Researcher: The surface in question, on a GGDEF domain-containing protein, spans a loop near the start of the chain, the helix after it and the ends of two other helices. The binder is a nanobody, numbered sequentially along its chain.

The target is: MTLGRLPPLEAPAQRLRDRWRDESLAAVWLHDGDWYHPAVDALVEGVVEQRDVTGAAERLGRARARLGVGIGEAMDDITCLYAVVGAEVEPQVLRALSVGWVVGNETAPAPVGLVDPWSGLPTLDYLLLRLRETYGEAARQGKDVTATHALVVVDVAVTQVTRFQRLARAAAMGKVMADTFGDGHPMAVVGPGVYAALVPRDVELGARVRELRTAVDRAAEERGVSAVVRRPPRVWVEGLPPSVDDVPALLGASAT

The starting binder is: QLQLVESGGGLVQPGGSLRLSCEASGSTFSSYLVAWYRQAPGKQRELVAWIIGPDVTDYADSVKGRFTISRDNAKNTVYLQMNSLRPEDTAIYYCAAQGVLPSSGEEHWGKGTPVTVSS

A model of the two together, with the target as the first chain:
């Protein structure tokens, strides 16, 4: 007879996992579809059964890194589990998570460079690839890309933001950019709090810029990040250089 | 060094209510999984309810909706509120606690508090 142990797994593990998920989504994790991984269940089961969970923590760290989740966010997430159980996270658990994260980051297939996991937006490298295609198409058609396209740049960066605030801002801005330019306009995160989209120079461009300013303010209020979004946001149209090779320098200066 | 003392048991009529208390001494209780078990004469001990952390709880199907487990960490105490009691709830009720960390060590049991539900 096992004294003092709960029924092995089903009821307490499921409830603990669901509560962990809810706490993490409220405090750390901004996109609920990315949170689950089988190592989550192994961690919760190990806590309920009072087993060593360092192996599960290592597997979770590896999985998080492979999805492009930052180490700080992975650590804050597992800390939510321990808050739910009324305990402090043990140092060996954090170490195991971190070891797994390093391995996952080192073995991730190529490019963490396509999508920024916090905003869900493409990276600058992706935008540059799309720009090379746009310049090339314009050249084939005998058109001047500097006359047909421009970049819309949004800069909401401020100093001294907490980690949670930075994540919440990134999620809010990712949605704003996707809602505004998701109709096939290439877009990217250029730097912390700085975003860009490649757009045609058409009659709607000025209206899009105006709408974007309003959308940024609304999203900041709705997500409770007004204090960490530059007010007013800097939104402008940046002209394309004659050579695509000059775009990284142009955007790098804007991201500072 | 954790010690558990149950109280609040007694004789009650069907449909009545009792509140059992499990008070811990010797260390803080907040990071312990706490469960109530009961054992009727001639029967196996069965799980009644449990609580992890401040408010993650569950119940045996036979008591769901009638019993509520709760915790007051300031008083180092876990409660079992038993409403709509039935004769089949008659048992000795035990409080058990186990730390959620491997380093927290062994399980702890109270001595039990008898509950009798009869006309």
């Amino acid at each position: 007879m096992t004294l003092g142990r709960l029924p092995p797994l089903e009821a307490p593990a499921q409830r603990l996992r669901d509560r962990w998920r809810d706490e993490s989504l409220a405090a750390v994790w901004l996109h609920d579809g990315d949170w689950y991984h089988p190592a989550v269940d192994a961690l919760v089961e190990g806590v309920v059964e009072q087993r060593d969970v360092t192996g599960a923590a290592e597997r979770l760290g590896r999985a998080r890194a492979r999805l492009g989740v930052g180490i700080g966010e992975a650590m804050d997430d597992i800390t939510c589990l321990y808050a739910v159980v009324g305990a402090e996270v043990e140092p060996q658990v954090l170490r195991a998570l971190s070891v797994g994260w390093v391995v996952g980051n080192e073995t991730a297939p190529a490019p963490v460079g396509l999508v920024d996991p916090w905003s869900g937006l493409p990276t600058l490298d992706y935008l540059l690839l799309r720009l090379r295609e746009t310049y090339g198409e314009a050249a084939r058609q005998g058109k001047d890309v500097t006359a047909t396209h421009a970049l819309v740049v949004v800069d909401v960066a401020v100093t001294q933001v907490t980690r949670f605030q930075r994540l919440a801002r990134a999620a809010a801005m990712g949605k704003v950019m996707a809602d505004t330019f998701g109709d096939g306009h290439p877009m990217a995160v250029v730097g912390p709090g700085v975003y860009a989209a490649l757009v045609p120079r058409d009659v709607e461009l000025g209206a899009r810029v105006r709408e974007l300013r309003t959308a940024v303010d609304r999203a900041a209020e709705e997500r409770g990040v007004s204090a960490v979004v530059r007010r007013p946001p800097r939104v402008w149209v940046e002209g394309l250089p004659p050579s695509v090779d000059d775009v990284p320098a142009l955007l790098g200066a804007s991201a500072t | 060094q954790l010690q558990l003392v149950e109280s609040g048991g007694g004789l009650v009529q069907p449909g009545g209510s009792l509140r059992l208390s499990c008070e811990a001494s010797g260390s803080t209780f907040s990071s312990y999984l706490v469960a109530w078990y009961r054992q009727a004469p001639g029967k196996q001990r069965e799980l009644v309810a449990w609580i992890i952390g401040p408010d993650v709880t569950d119940y045996a199907d036979s008591v769901k909706g009638r019993f509520t487990i709760s915790r007051d960490n300031a008083k180092n105490t876990v409660y079992l509120q038993m409403n709509s009691l039935r004769p089949e709830d008659t048992a000795i009720y035990y409080c058990a606690a186990q730390g959620v960390l491997p380093s927290s060590g062994e399980e702890h049991w109270g001595k039990g508090t008898p509950v009798t539900v009869s006309s």

Modeller: All structures here, and all verdicts on whether binding rises, falls or holds, are computed rather than measured.

Researcher: The first step is E to V at position 107, in CDR3. The starting binder has no reliable pose, so its contacts are unknown. Would this make a poorer binder?

Modeller: Yes, a poorer one, as predicted. The pose stays uncertain, so contacts cannot explain why. The starting design remains the current lead.

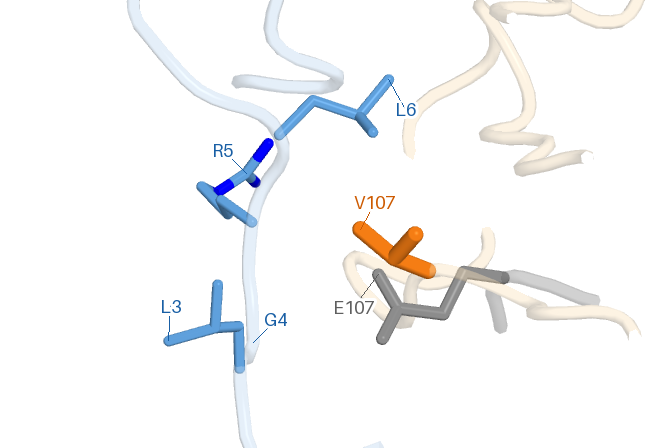
E to V at position 107 near target L3, G4, R5 and L6, with the old side chain gray, the new one orange and target residues blue. Here and below, any dashes link polar atoms that lie close in one sampled model; the text counts only contacts that most of the models share.

Researcher: With D to Q at position 55, in CDR2, does it bind less or more avidly?

Modeller: Less avidly, by prediction, again without a settled pose to interpret. D55 stays.

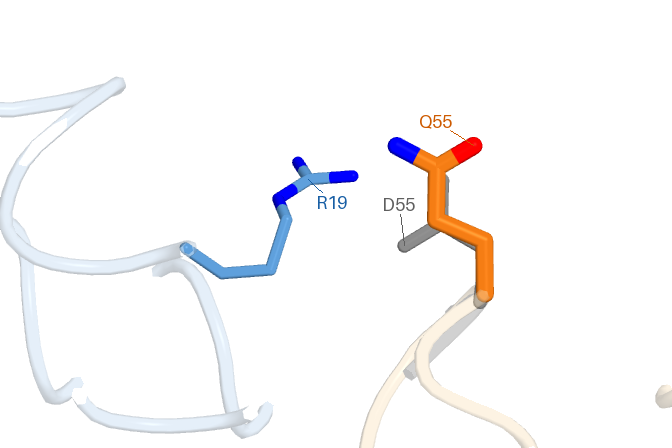
D to Q at position 55, with target R19.

Researcher: Take I to L at position 52, in CDR2, with Q to R at position 98, in CDR3. Is that better, worse or the same?

Modeller: Better, in the predictions, and a credible pose appears. L52 rests against target L16 and V85. R98 lies against target L6, E49 and Q50 and hydrogen-bonds to the backbone of V48. Leucine plausibly suits the hydrophobic patch and arginine the acidic neighbourhood, though neither can take sole credit. Both enter the current lead.

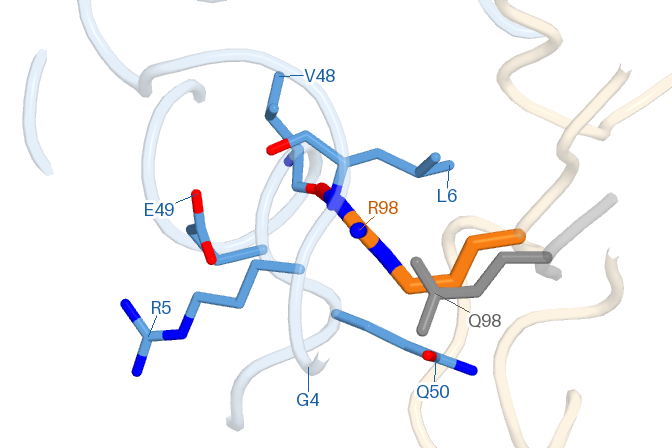
Q to R at position 98, with target L6, V48, E49 and Q50.

Researcher: What consequence does R to E at position 98 have, replacing that arginine beside target E49?

Modeller: Predicted binding becomes far weaker, and the pose is no longer dependable. Glutamate cannot donate arginine's hydrogen bond and may be repelled by target E49. R98 stays.

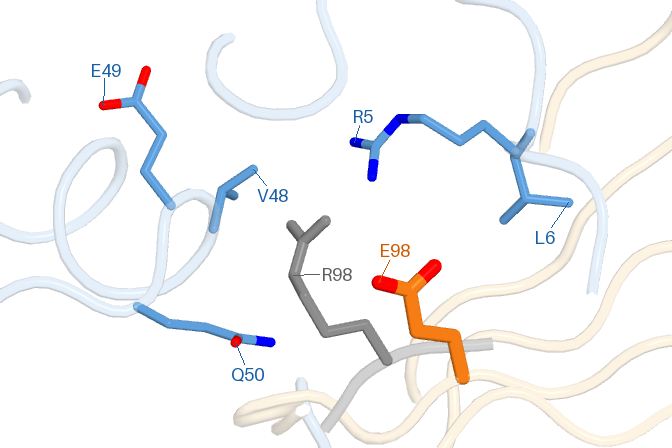
R to E at position 98, with target L6, V48, E49 and Q50.

Researcher: In CDR2, P54 only grazes target V84. True or false: P to R at position 54 weakens binding.

Modeller: False, it is predicted to strengthen. R54 forms a salt bridge with target E23 and meets V84 through both packing and a backbone-to-backbone hydrogen bond. Binder V56 gains target L16, while some contact with target V85 and A87 goes. Replacing proline frees a backbone NH and relaxes the loop's geometry, which may outweigh the nearby positive charge of target R19. R54 joins the current lead.

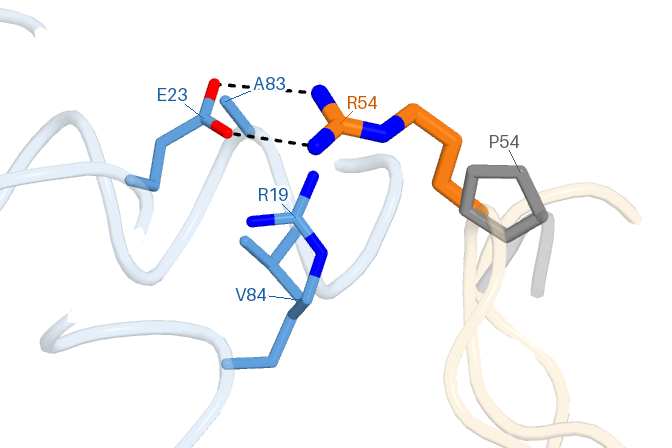
P to R at position 54, with target R19, E23 and V84.

Researcher: L33, in CDR1, just brushes target L6. Suppose we have L to E at position 33. Is the binder poorer?

Modeller: Yes, it is expected to be. E33 hydrogen-bonds to target Q50, but binder R54 loses its salt bridge and backbone bond, and binder W50 leaves target R15. A charge beside the target's hydrophobic loop may unsettle the fit. L33 stays.

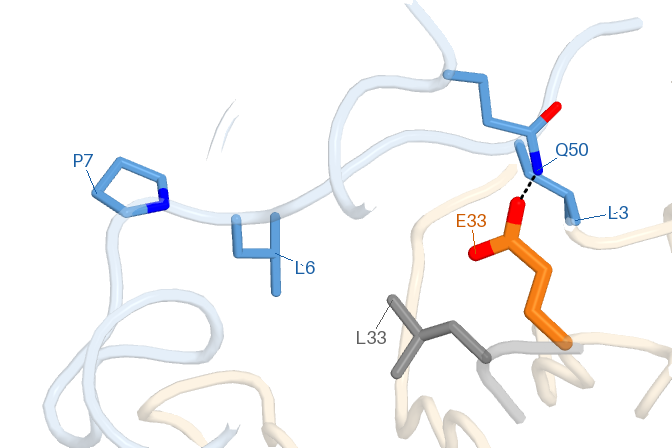
L to E at position 33, with target L6, P7 and Q50.

Researcher: S31, in CDR1, touches target V85, and V56, in CDR2, touches target R15, L16 and R19. With S to D at position 31 and V to T at position 56, is binding less or more avid?

Modeller: Far less avid, as modelled. D31 sits against target A87 instead, and T56 keeps only target R15. Both mutations add polarity near hydrophobic residues, a likely cost, but their shares cannot be separated. Neither is kept.

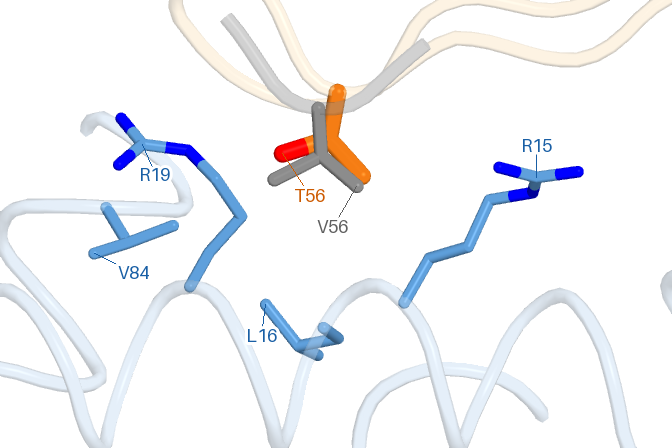
V to T at position 56, with target R15, L16 and R19.

Researcher: Binder R54 engages target E23 and V84. Is R to Y at position 54 better, worse or the same?

Modeller: About the same, by prediction. Y54 merely skims target V84, while binder L52 and V100 regain target V85 and binder S31 regains target A87. That packing may compensate, so the salt bridge seems dispensable. The current lead keeps R54.

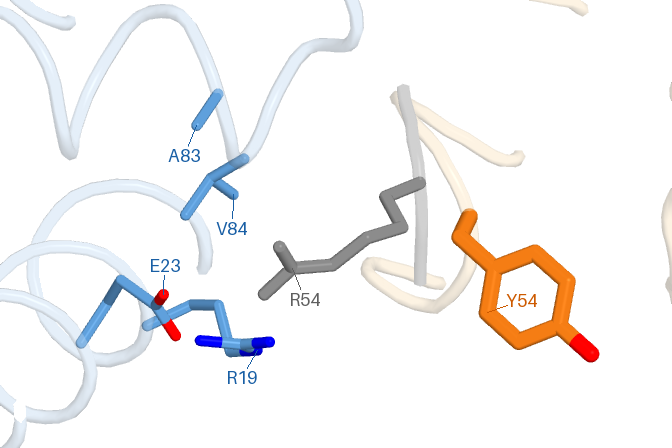
R to Y at position 54, with target R19, E23 and V84.

Researcher: G99, in CDR3, hydrogen-bonds through its backbone to target Q50. What does G to F at position 99 do?

Modeller: Computed binding becomes weaker. That bond survives and others form elsewhere, but binder R54 loses its hold on target E23 and V84. The added bulk may shift how the nanobody sits. G99 stays.

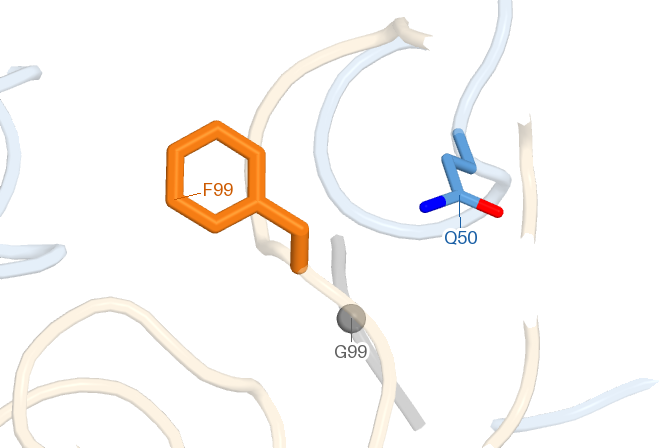
G to F at position 99, with target Q50.

Researcher: In CDR2, W50 lies against target P12 and R15, and T57 scarcely reaches that arginine. True or false: W to F at position 50 with T to Q at position 57 weakens binding.

Modeller: False; predicted binding barely shifts. F50 covers target A11 and P12, and Q57 remains peripheral. Binder R54 loses target E23 and V84, while binder S31 and L52 gain packing, perhaps an even trade. Neither mutation is carried forward.

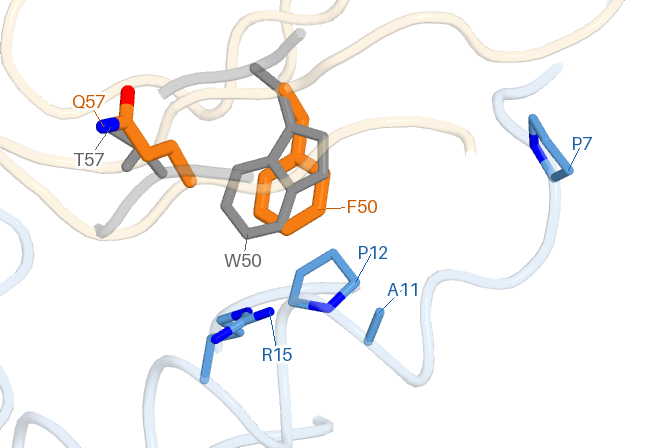
W to F at position 50 and T to Q at position 57, with target A11, P12 and R15.

Researcher: In the current lead, E107 has only glancing contact with target T2 through R5. Suppose E to V at position 107 is made here. Is the binder poorer?

Modeller: No, it is predicted to be better, and V107 is kept. It settles against target R5 and L6. Binder L33 gains target L9, and framework Y37 hydrogen-bonds to the backbone of target P7. Since this mutation hurts the starting design, valine probably helps only once other residues hold it beside this loop.

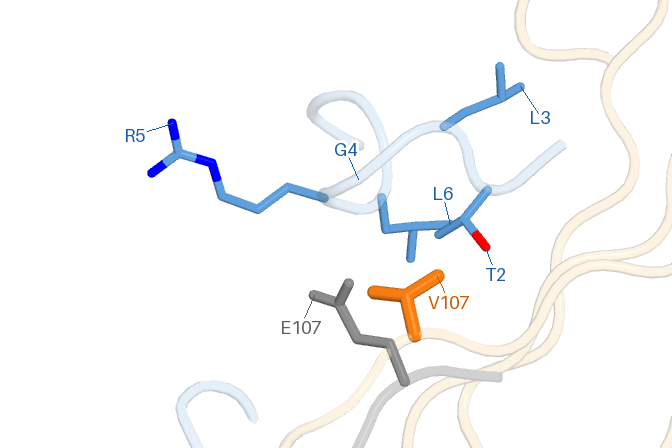
E to V at position 107, with target T2 through L6.

Researcher: Binder W50 now touches target L9, P12 and R15, and V100, in CDR3, touches target V47 and V48. With W to E at position 50 and V to Y at position 100, does it bind less or more avidly?

Modeller: Far less avidly, the predictions say, and no trustworthy pose remains. Glutamate removes an aromatic face and tyrosine may crowd the target's valines; either or both could be responsible. Both are dropped.

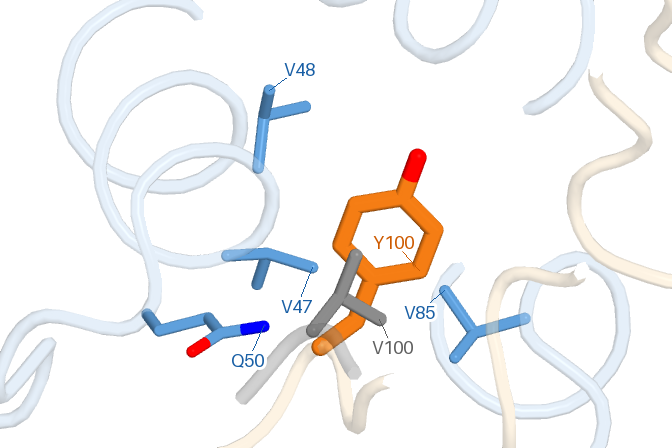
V to Y at position 100, with target V47, V48, Q50 and V85.

Researcher: Binder L33 nestles against target L6 and L9. Is L to Y at position 33 better, worse or the same?

Modeller: Far worse, as computed. Y33 reaches target L6, P7 and P12, but binder Y37 gives up target P7, moving its hydrogen bond to the backbone of L6. The ring is probably too large to preserve the fit against this loop. L33 stays.

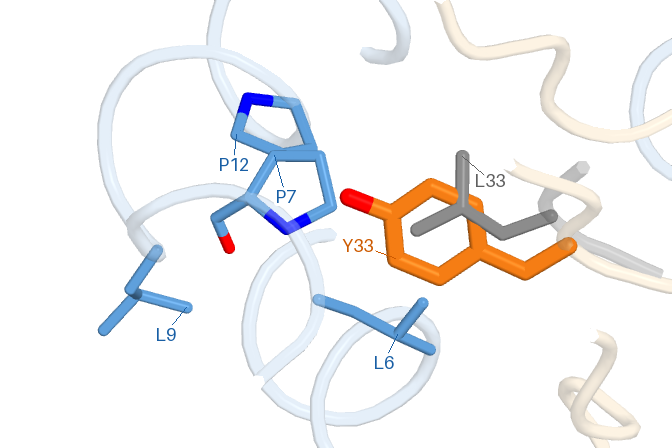
L to Y at position 33, with target L6, P7, L9 and P12.

Researcher: In CDR3, P102 lightly touches target Q50, R51 and E90, and S103 has no lasting contact. What follows from P to R at position 102 with S to G at position 103?

Modeller: Modelled binding becomes stronger, and both are kept. Each new residue hydrogen-bonds through its backbone to target Q50, while binder S104 stops doing so. That suggests a better loop shape more than a role for the charge, though neither mutation is isolated.

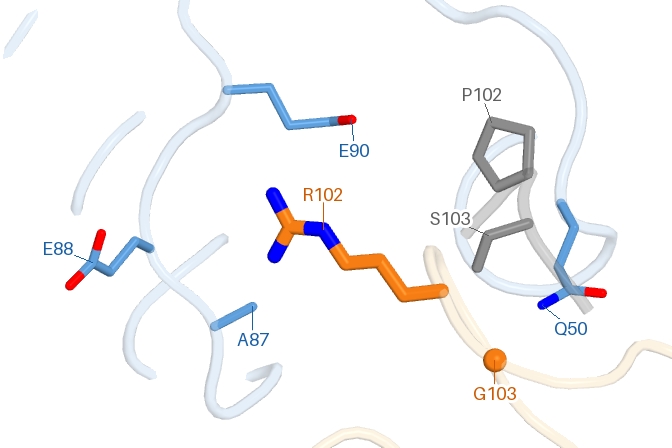
P to R at position 102 and S to G at position 103 near target Q50 and E90, with the old binder laid onto the new pose.

Researcher: Binder R54 still engages target E23 and V84. True or false: R to G at position 54 weakens binding.

Modeller: True, and the predicted loss is large. G54 hardly meets target V84, binder S31 loses target V85, and binder V56 loses target L16. Since tyrosine is tolerated earlier without a salt bridge, the cause may be lost bulk or an overly flexible loop. R54 stays.

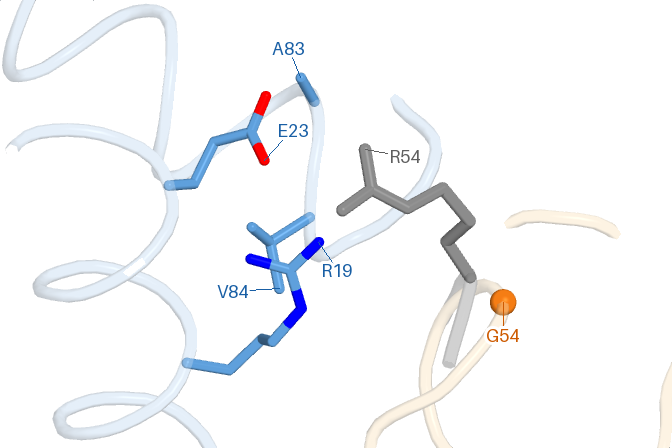
R to G at position 54, with target R19, E23 and V84.

Researcher: Which design is best overall?

Modeller: The one carrying L52, R54, R98, R102, G103 and V107. It is predicted to bind far better than the start, with a confidently modelled interface.

Its sequence is: QLQLVESGGGLVQPGGSLRLSCEASGSTFSSYLVAWYRQAPGKQRELVAWILGRDVTDYADSVKGRFTISRDNAKNTVYLQMNSLRPEDTAIYYCAARGVLRGSGEVHWGKGTPVTVSS

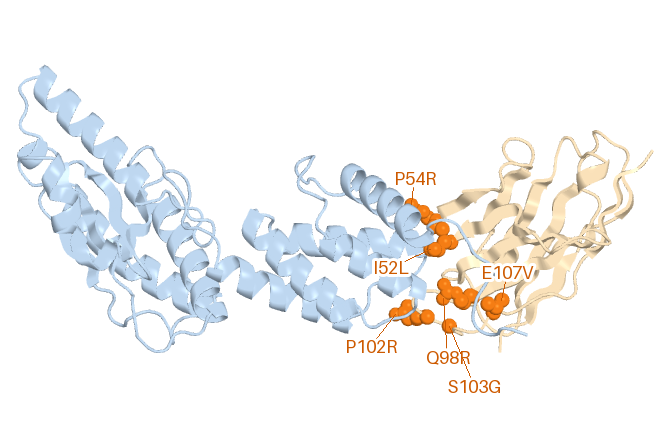
The whole final complex, with the target pale blue, the binder pale orange and side chains that differ from the start as orange spheres.

Researcher: What does this target want from a binder?

Modeller: The predictions favor hydrophobic cover for the target stretch from L6 to P12: leucine at 33, an aromatic at 50 and, once the pose is established, valine at 107, supported by framework Y37, L47 and W109. On the adjoining helix, binder L52 and V56 cover target L16, while binder D55 and D58 pair with target R19 and R15, respectively. Position 54 appears to suit a large side chain, arginine or tyrosine.

In CDR3, they favor arginine at 98, hydrophobic V100 and L101 around target V47, and a loop that offers its backbone to target Q50, with glycines at 99 and 103.

They disfavor glutamate at 33 or 98, bulky rings at 33 or 99, and glycine or proline at 54. Added polarity at 31 and 56, and glutamate at 50 with tyrosine at 100, also look best avoided, though that evidence comes only from paired mutations.